# Mutating a minibinder against a PaaI family thioesterase

Target, a PaaI family thioesterase from Lysinibacillus endophyticus: MTSEYISPFWEHISLKVTLSADGKSEVTIPVQKEVLNFGGNVQGGVIATLIDVATGSAVASILSEGQKIVTTDLTIHYVLPGQGKMLTGKGHIKHKGRTLAVANGEVFNDAGQLIALGSASFRIIE

Starting minibinder, 66 residues: MRILAYRRGDDVIIKLRDDKTGKPALATFDLSKMNEPESVEFSLAGHTVRIEVSKDGKEVKIFIRN

In silico complex, binder last:
């Protein structure tokens, strides 16, 4: 618990996990040039990253010490263009078995509009 | 209960791990969003977290209780 790991990718896009507890999570990114497509909207891949990290962080909050996860499936429905000052991903656990975890995730902008939603499945590894 | 709490720039990071279940919890608080009072209190995994910042912004105290 003393080691701090910050993915260079997360650092590059200023992604922060702001909450991970009790099967729930919250993750933020500022809407800055590093995450924009040519049209000035947040790239779909960055939104996918928000959902992947949000769902994964929600699952992580209910794992036992020594357990790890890898994403096995990620499904995303894009609802509105990624616009605003900040995007917030929110994750919540739906299922945890011995080797399988499933969580849902949503992405909102700072005006409270739903940008995207999805789900992810994870394999639990010891 | 194992606790790791520290400051990184304007972020205060709080990590907890339940000794009984082994479950972790994490919260990050942005100090730049503190207006008044010079303290904030919130719940994390059934614990109360209180963060106090000195008037000059140089000292941060973090209290965690049941």
């Amino acid at each position: 618990m003393t080691s701090e790991y910050i993915s260079p990718f997360w650092e590059h896009i200023s992604l922060k996990v702001t909450l991970s507890a009790d099967g729930k999570s919250e993750v933020t990114i500022p809407v800055q040039k590093e995450v924009l497509n040519f049209g000035g909207n947040v790239q779909g891949g960055v939104i996918a990253t928000l959902i992947d990290v949000a769902t994964g962080s929600a699952v992580a909050s209910i794992l036992s010490e020594g357990q790890k996860i890898v994403t096995t499936d990620l499904t995303i429905h894009y609802v509105l263009p990624g616009q605003g000052k900040m995007l917030t991903g929110k994750g919540h656990i739906k299922h945890k078995g011995r080797t399988l975890a499933v969580a849902n995730g949503e992405v909102f902008n700072d005006a409270g509009q739903l940008i995207a939603l999805g789900s992810a499945s994870f394999r639990i590894i010891e | 209960m194992r606790i790791l709490a520290y400051r990184r720039g304007d972020d205060v990071i709080i990590k907890l791990r339940d000794d009984k279940t082994g479950k972790p919890a994490l919260a990050t608080f942005d100090l730049s969003k503190m207006n008044e009072p010079e303290s904030v209190e919130f719940s994390l995994a059934g614990h109360t977290v209180r963060i106090e910042v000195s008037k000059d912004g140089k000292e941060v105290k973090i209290f965690i209780r049941n």

The site centered on the target strand running from K16 to A21. The binder's third strand paired with it through backbone hydrogen bonds, binder L26 to target S20 and binder T28 to target T18. Binder K23 and P24 rested on helical target residues I62 and S61, while salt bridges joined binder R2, R8 and D11 to target E65, E4 and K16, respectively.

All structures here were predicted, and the binding outcomes were computed from them rather than measured.

## Trial 1: L44H + A45V

Binder L44, in the fourth strand, grazed target L19 and A21, and its loop neighbor A45 brushed target A21 and D22. Mutating both was predicted to strengthen binding, and the variant became the working design.

Both new residues made backbone hydrogen bonds to target D22. Binder F42 also settled against target L19 and A21, and binder D30 gained a salt bridge to target K16. These wider gains suggest that the binder sat differently, though neither mutation can be credited alone.

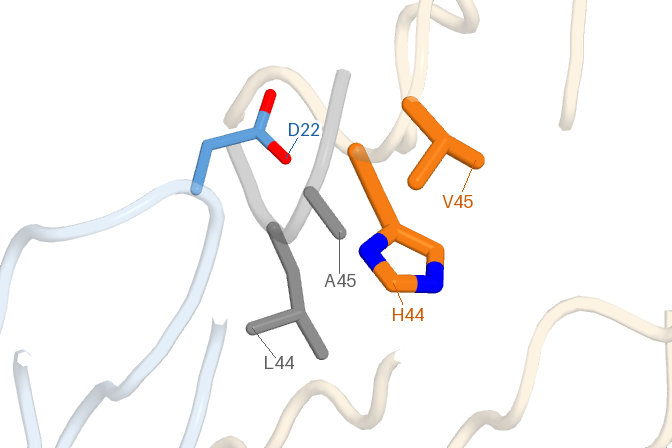
L44H + A45V near target D22, with the old binder laid onto the new pose, old side chains in gray, new ones in orange and the target residue in blue. Only one of the repeated predictions is pictured each time, with dashes for its possible hydrogen bonds; only those that persist from model to model count as bonds in the text.

## Trial 2: R17N + P24H

In the binder's second strand, R17 lay against target E65, while binder P24 sat on target S61. The predicted effect was negative.

N17 had no lasting target contact. H24 stayed on S61 and hydrogen-bonded to the backbones of target A60 and S61. Losing a long, positive side chain beside a glutamate may have outweighed those new bonds.

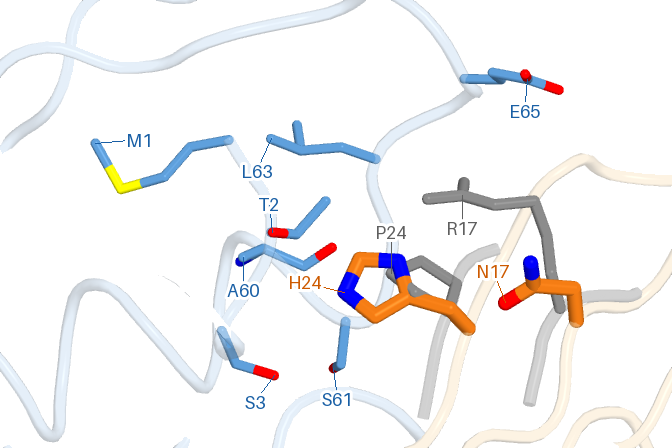
R17N + P24H, with target residues including A60, S61 and E65.

## Trial 3: L26F + D30L

Both mutations fell in the binder's third strand, where L26 contacted target V17 and D30 paired with target K16. This variant was expected to be a much weaker binder.

F26 kept the backbone bond and touched target V17 and S20, while L30 traded the salt bridge for contact with target T18. Binder K33 reached target M86, and binder R17 left target E65. The lost charge pair, the bulkier ring or both could have been responsible.

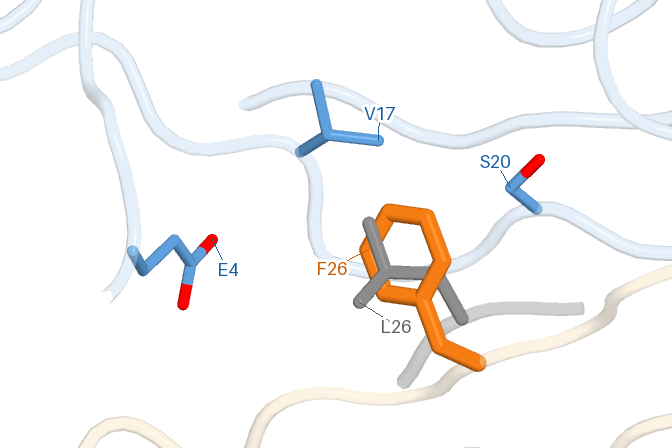
L26F beside target E4, V17 and S20.

## Trial 4: P24D + T28H

Binder P24 rested on target S61. Binder T28, besides pairing with target T18, hydrogen-bonded to the backbone of target V17. The mutations were predicted to weaken binding sharply.

D24 only skimmed the target. H28 kept the strand pairing and lay against target K16 and T18, but lost the V17 bond. Binder D11 and R17 also lost packing contacts. Threonine's short hydroxyl may suit this strand edge better than a ring, although the new charge at 24 could also have hurt.

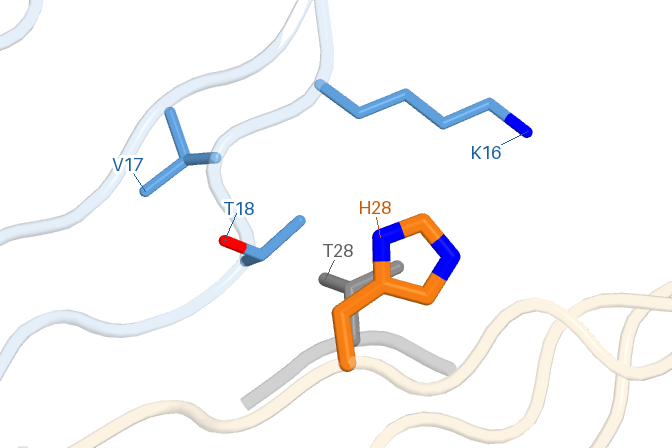
T28H with target K16, V17 and T18.

## Trial 5: A27L + H44K

Binder A27, in the pairing strand, lightly touched target T18 and L19, and binder H44 bonded through its backbone to target D22. The predicted effect was strongly negative.

The complex could not be modelled with confidence, so contacts cannot explain the result. Crowding of the paired strands by leucine is only a guess.

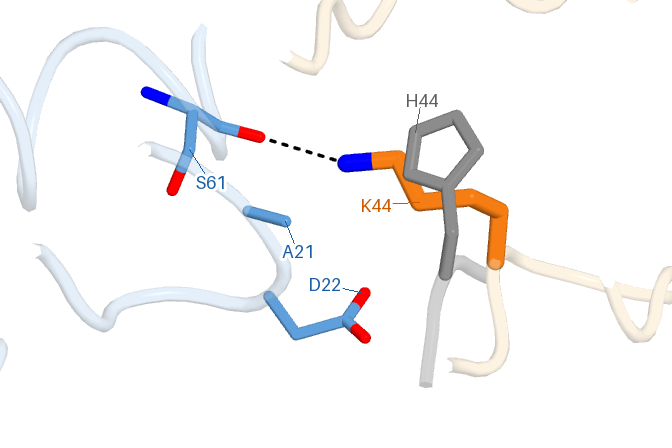
H44K with target A21, D22 and S61.

## Trial 6: L4M + P24M

Methionine replaced both binder L4, a first-strand residue then touching target M1, and binder P24, on target S61. Predicted binding was essentially unchanged, and the working design stayed as it was.

M4 made no consistent contact, and M24 merely brushed target S20 and S61. Neither original contact therefore seemed essential.

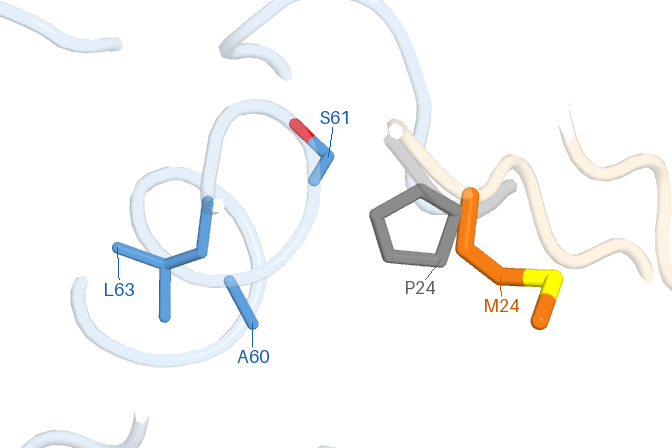
P24M near target A60, S61 and L63.

## Trial 7: Y6F + K23H

Binder Y6, in the first strand, by now only grazed target E4, while binder K23 leaned on target I62. The variant was expected to be a stronger binder, and both mutations were carried forward.

F6 packed against target T2. H23 kept the I62 contact and added a hydrogen bond to that residue's backbone. Removing an underused hydroxyl and gaining a polar anchor are both plausible benefits, but they were not tested separately.

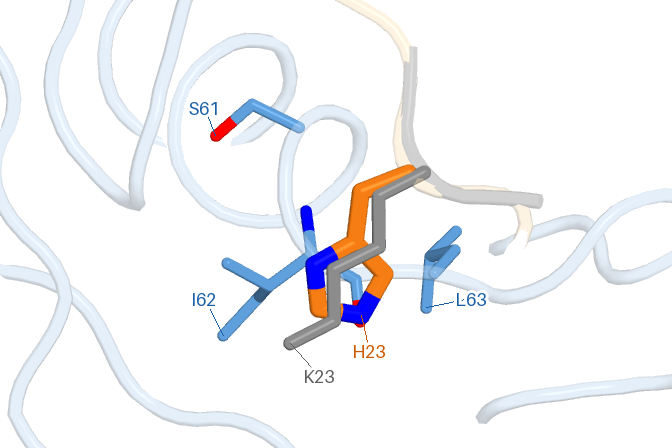
K23H beside target S61, I62 and L63.

## Trial 8: R8F + A27G

In the binder's first strand, R8 contacted target I6, and in the third, A27 sat just within reach of target T18 and L19. The pair was predicted to weaken binding greatly.

F8 spread across target T2, Y5 and I6, while G27 only brushed T18, so the contacts alone do not explain the drop. Glycine generally makes strands less stable and may have loosened this one, though losing arginine's charge could also have mattered.

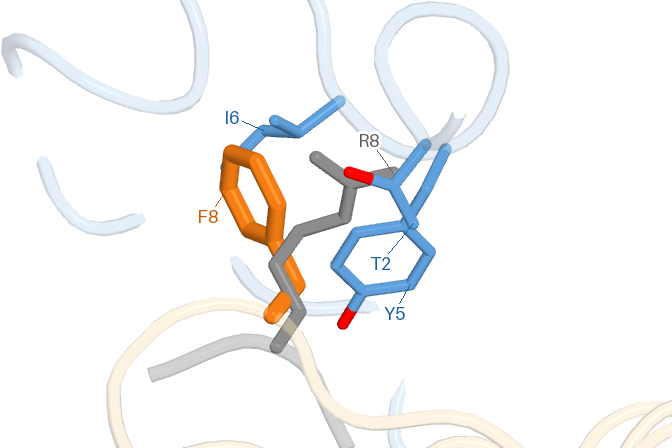
R8F with target T2, Y5 and I6.

## Trial 9: L26P + F42W

Binder L26 touched target V17 and shared a backbone bond with target S20, while F42, in the binder's fourth strand, covered target L19 and A21. A far weaker binder was expected from this combination.

No reliable pose emerged. Proline lacks the amide hydrogen used in strand pairing, which makes it a reasonable suspect, but tryptophan might also have been too large for its patch.

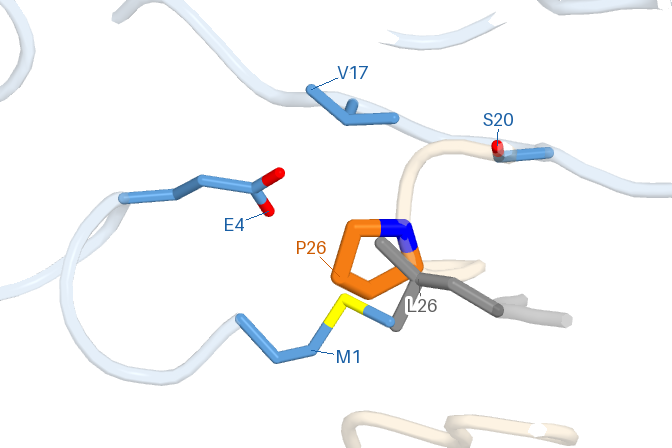
L26P laid onto the earlier design's pose, with target M1, E4, V17 and S20.

## Trial 10: R17N + L26F

This trial changed binder R17, which lay along target E65, and binder L26, on target V17. The predicted effect was large and negative.

N17 again lost touch with the target. F26 kept its backbone bond and contacted target Y5 and V17, but binder T28 stopped packing against target T18. The ring may have disturbed the strand's fit, compounding the loss at E65.

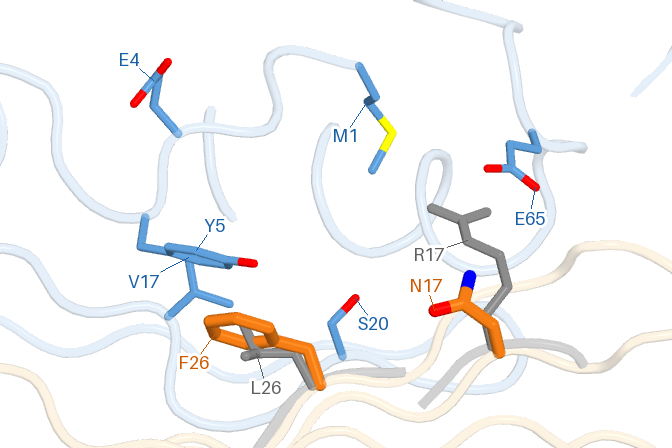
R17N + L26F, with target residues including Y5, V17, S20 and E65.

## Trial 11: P24Q + S43H

Binder P24 now rested on target A60 and S61, and S43, in the binder's fourth strand, skimmed target A21 and D22. The predicted effect was roughly neutral, and neither mutation was kept.

Q24 formed a backbone bond with target S61, while H43 remained marginal. Elsewhere, binder R17 lost target E65 and binder H44 lost its bond to target D22, so gains and losses may have cancelled.

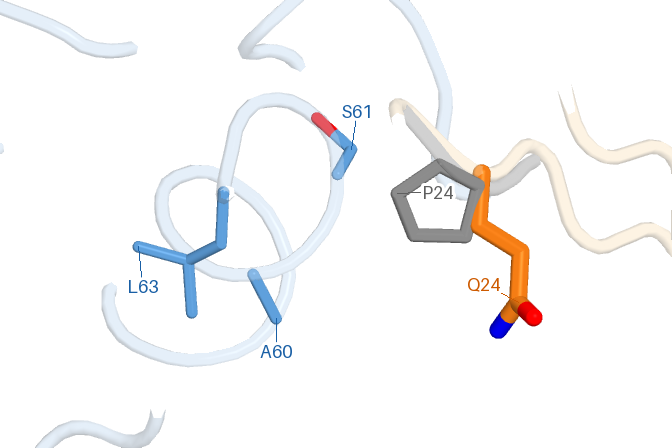
P24Q near target A60, S61 and L63.

## Trial 12: R17G + H23Y

Binder R17 contacted target E65, and binder H23 held target I62 through packing and a hydrogen bond. Replacing them was predicted to weaken binding substantially.

Neither G17 nor Y23 kept a stable contact. Binder K20 and V40 reached target E65 and L19, respectively, but binder H44 and V45 lost their bonds to target D22. This pattern suggests that the binder shifted once its hold near the target helix loosened.

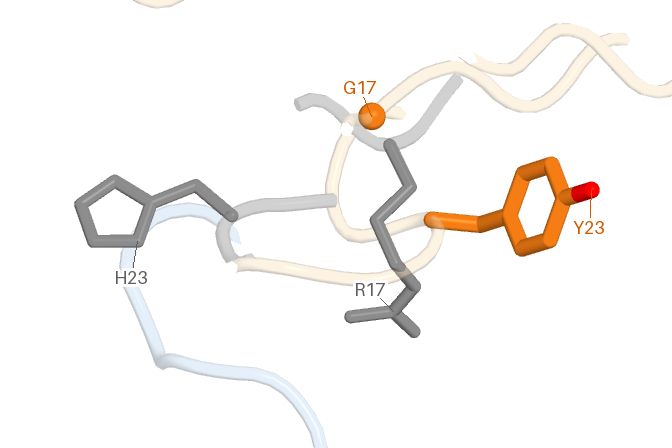
R17G + H23Y, with the old binder laid onto the new pose.

## Trial 13: D11E + L26F

D11, in the binder's second strand, formed a salt bridge with target K16, and binder L26 sat against target V17. The variant was expected to be a weaker binder.

E11 preserved the salt bridge, and F26 retained leucine's contacts while adding packing against target S20. No lost contact explains the result, although either larger side chain might have fitted less comfortably.

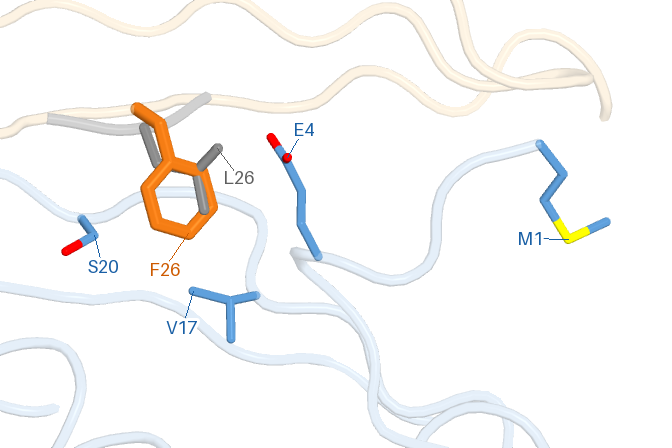
L26F with target M1, E4, V17 and S20.

## Trial 14: I13V + K33R

Binder I13, in the second strand, had no regular target contact, and binder loop residue K33 just reached target M86. Binding was predicted to stay about the same, so the working design was retained.

V13 remained off the interface. R33 packed against M86, while binder T28 lost its packing with target T18. The extra loop contact apparently offered little net benefit.

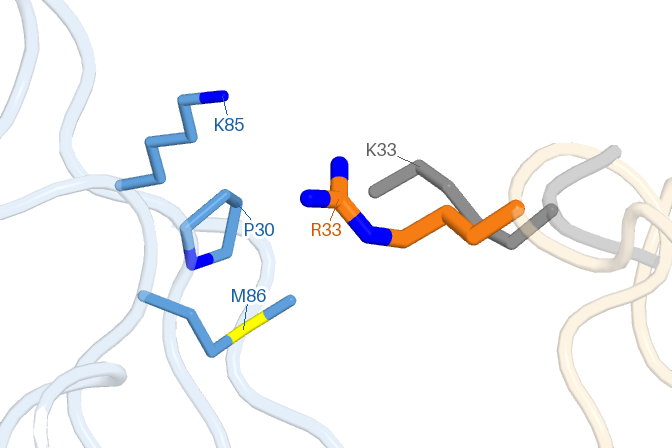
K33R near target P30, K85 and M86.

## Trial 15: A5V + V45A

Binder A5, in the first strand, did not engage the target, whereas binder V45 made a backbone bond to target D22. The variant was expected to bind about equally well and was not adopted.

V5 stayed out of contact, A45 kept the D22 bond, and binder H23 added contact with target S61. A backbone bond need not depend on valine, which hints that L44H mattered more in trial 1, although A5V clouds that comparison.

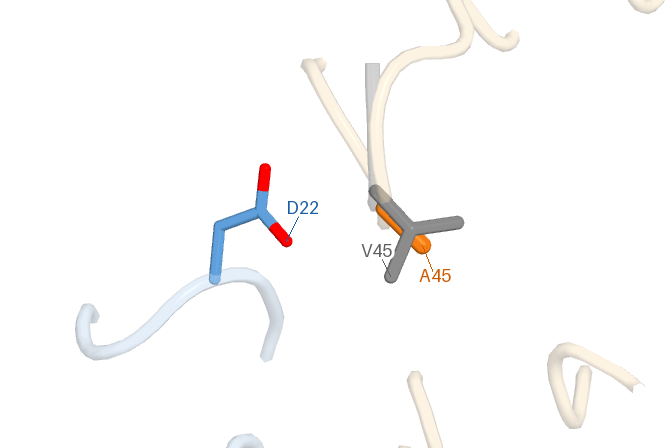
V45A beside target D22.

## Trial 16: R17K + L26F

Binder R17 and L26 lay against target E65 and V17, respectively. Together, their mutations were predicted to weaken binding.

K17 formed a salt bridge with E65, but binder R2 lost its own, so one charge pair replaced another. F26 touched target V17 and S20 with its backbone bond intact, and binder P24 left target A60. Every variant containing L26F fared worse, which points toward the ring as a liability, though it was never tested alone.

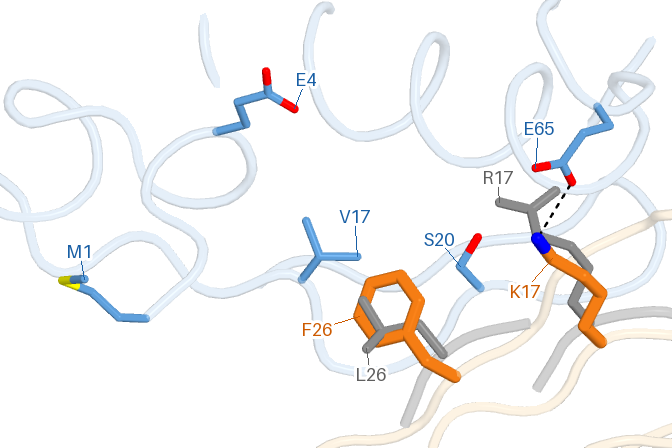
R17K + L26F, with target residues including V17, S20 and E65.

## The final design and what the target wants

The best design came from trial 7 and carried Y6F + K23H + L44H + A45V. It was expected to be a much stronger binder than the start, and its interface was modelled with confidence.

Final sequence: MRILAFRRGDDVIIKLRDDKTGHPALATFDLSKMNEPESVEFSHVGHTVRIEVSKDGKEVKIFIRN

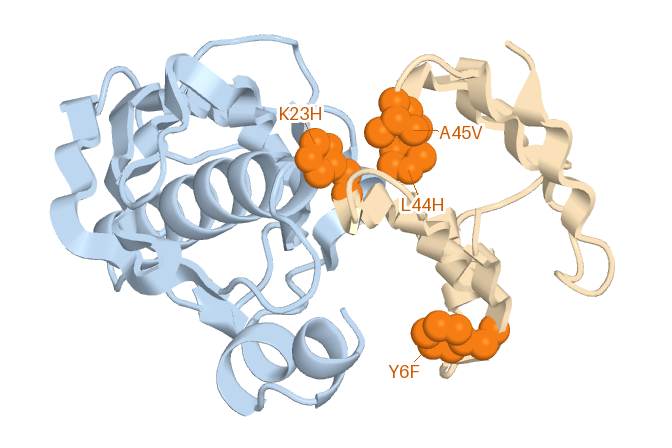
The whole final complex, with the target in pale blue, the binder in pale orange and side chains that differ from the start as orange spheres.

The predictions favor a binder strand paired with target T18 and S20, carrying leucine at 26, alanine at 27 and threonine at 28. Around it, they favor acidic binder residues at 11 and 30 for target K16, and arginines at 2 and 17 for target E65. Histidine at binder position 23 suits target I62, while phenylalanines at 6 and 42 cover target T2 and the L19/A21 patch. Binder positions 44 and 45 hold target D22 through their backbones, with histidine at 44 and either valine or alanine at 45.

Binder positions 4, 5, 13, 33 and 43 tolerated the substitutions tried, and 24 accepted methionine or glutamine. The predictions argue against phenylalanine or proline at 26, glycine or leucine at 27, histidine at 28, and giving up binder R17, H23 or D30. Because the mutations came in pairs, each of these preferences is an inference. Overall, preserving the strand pairing and its flanking charges served predicted binding better than adding contacts with bulkier side chains.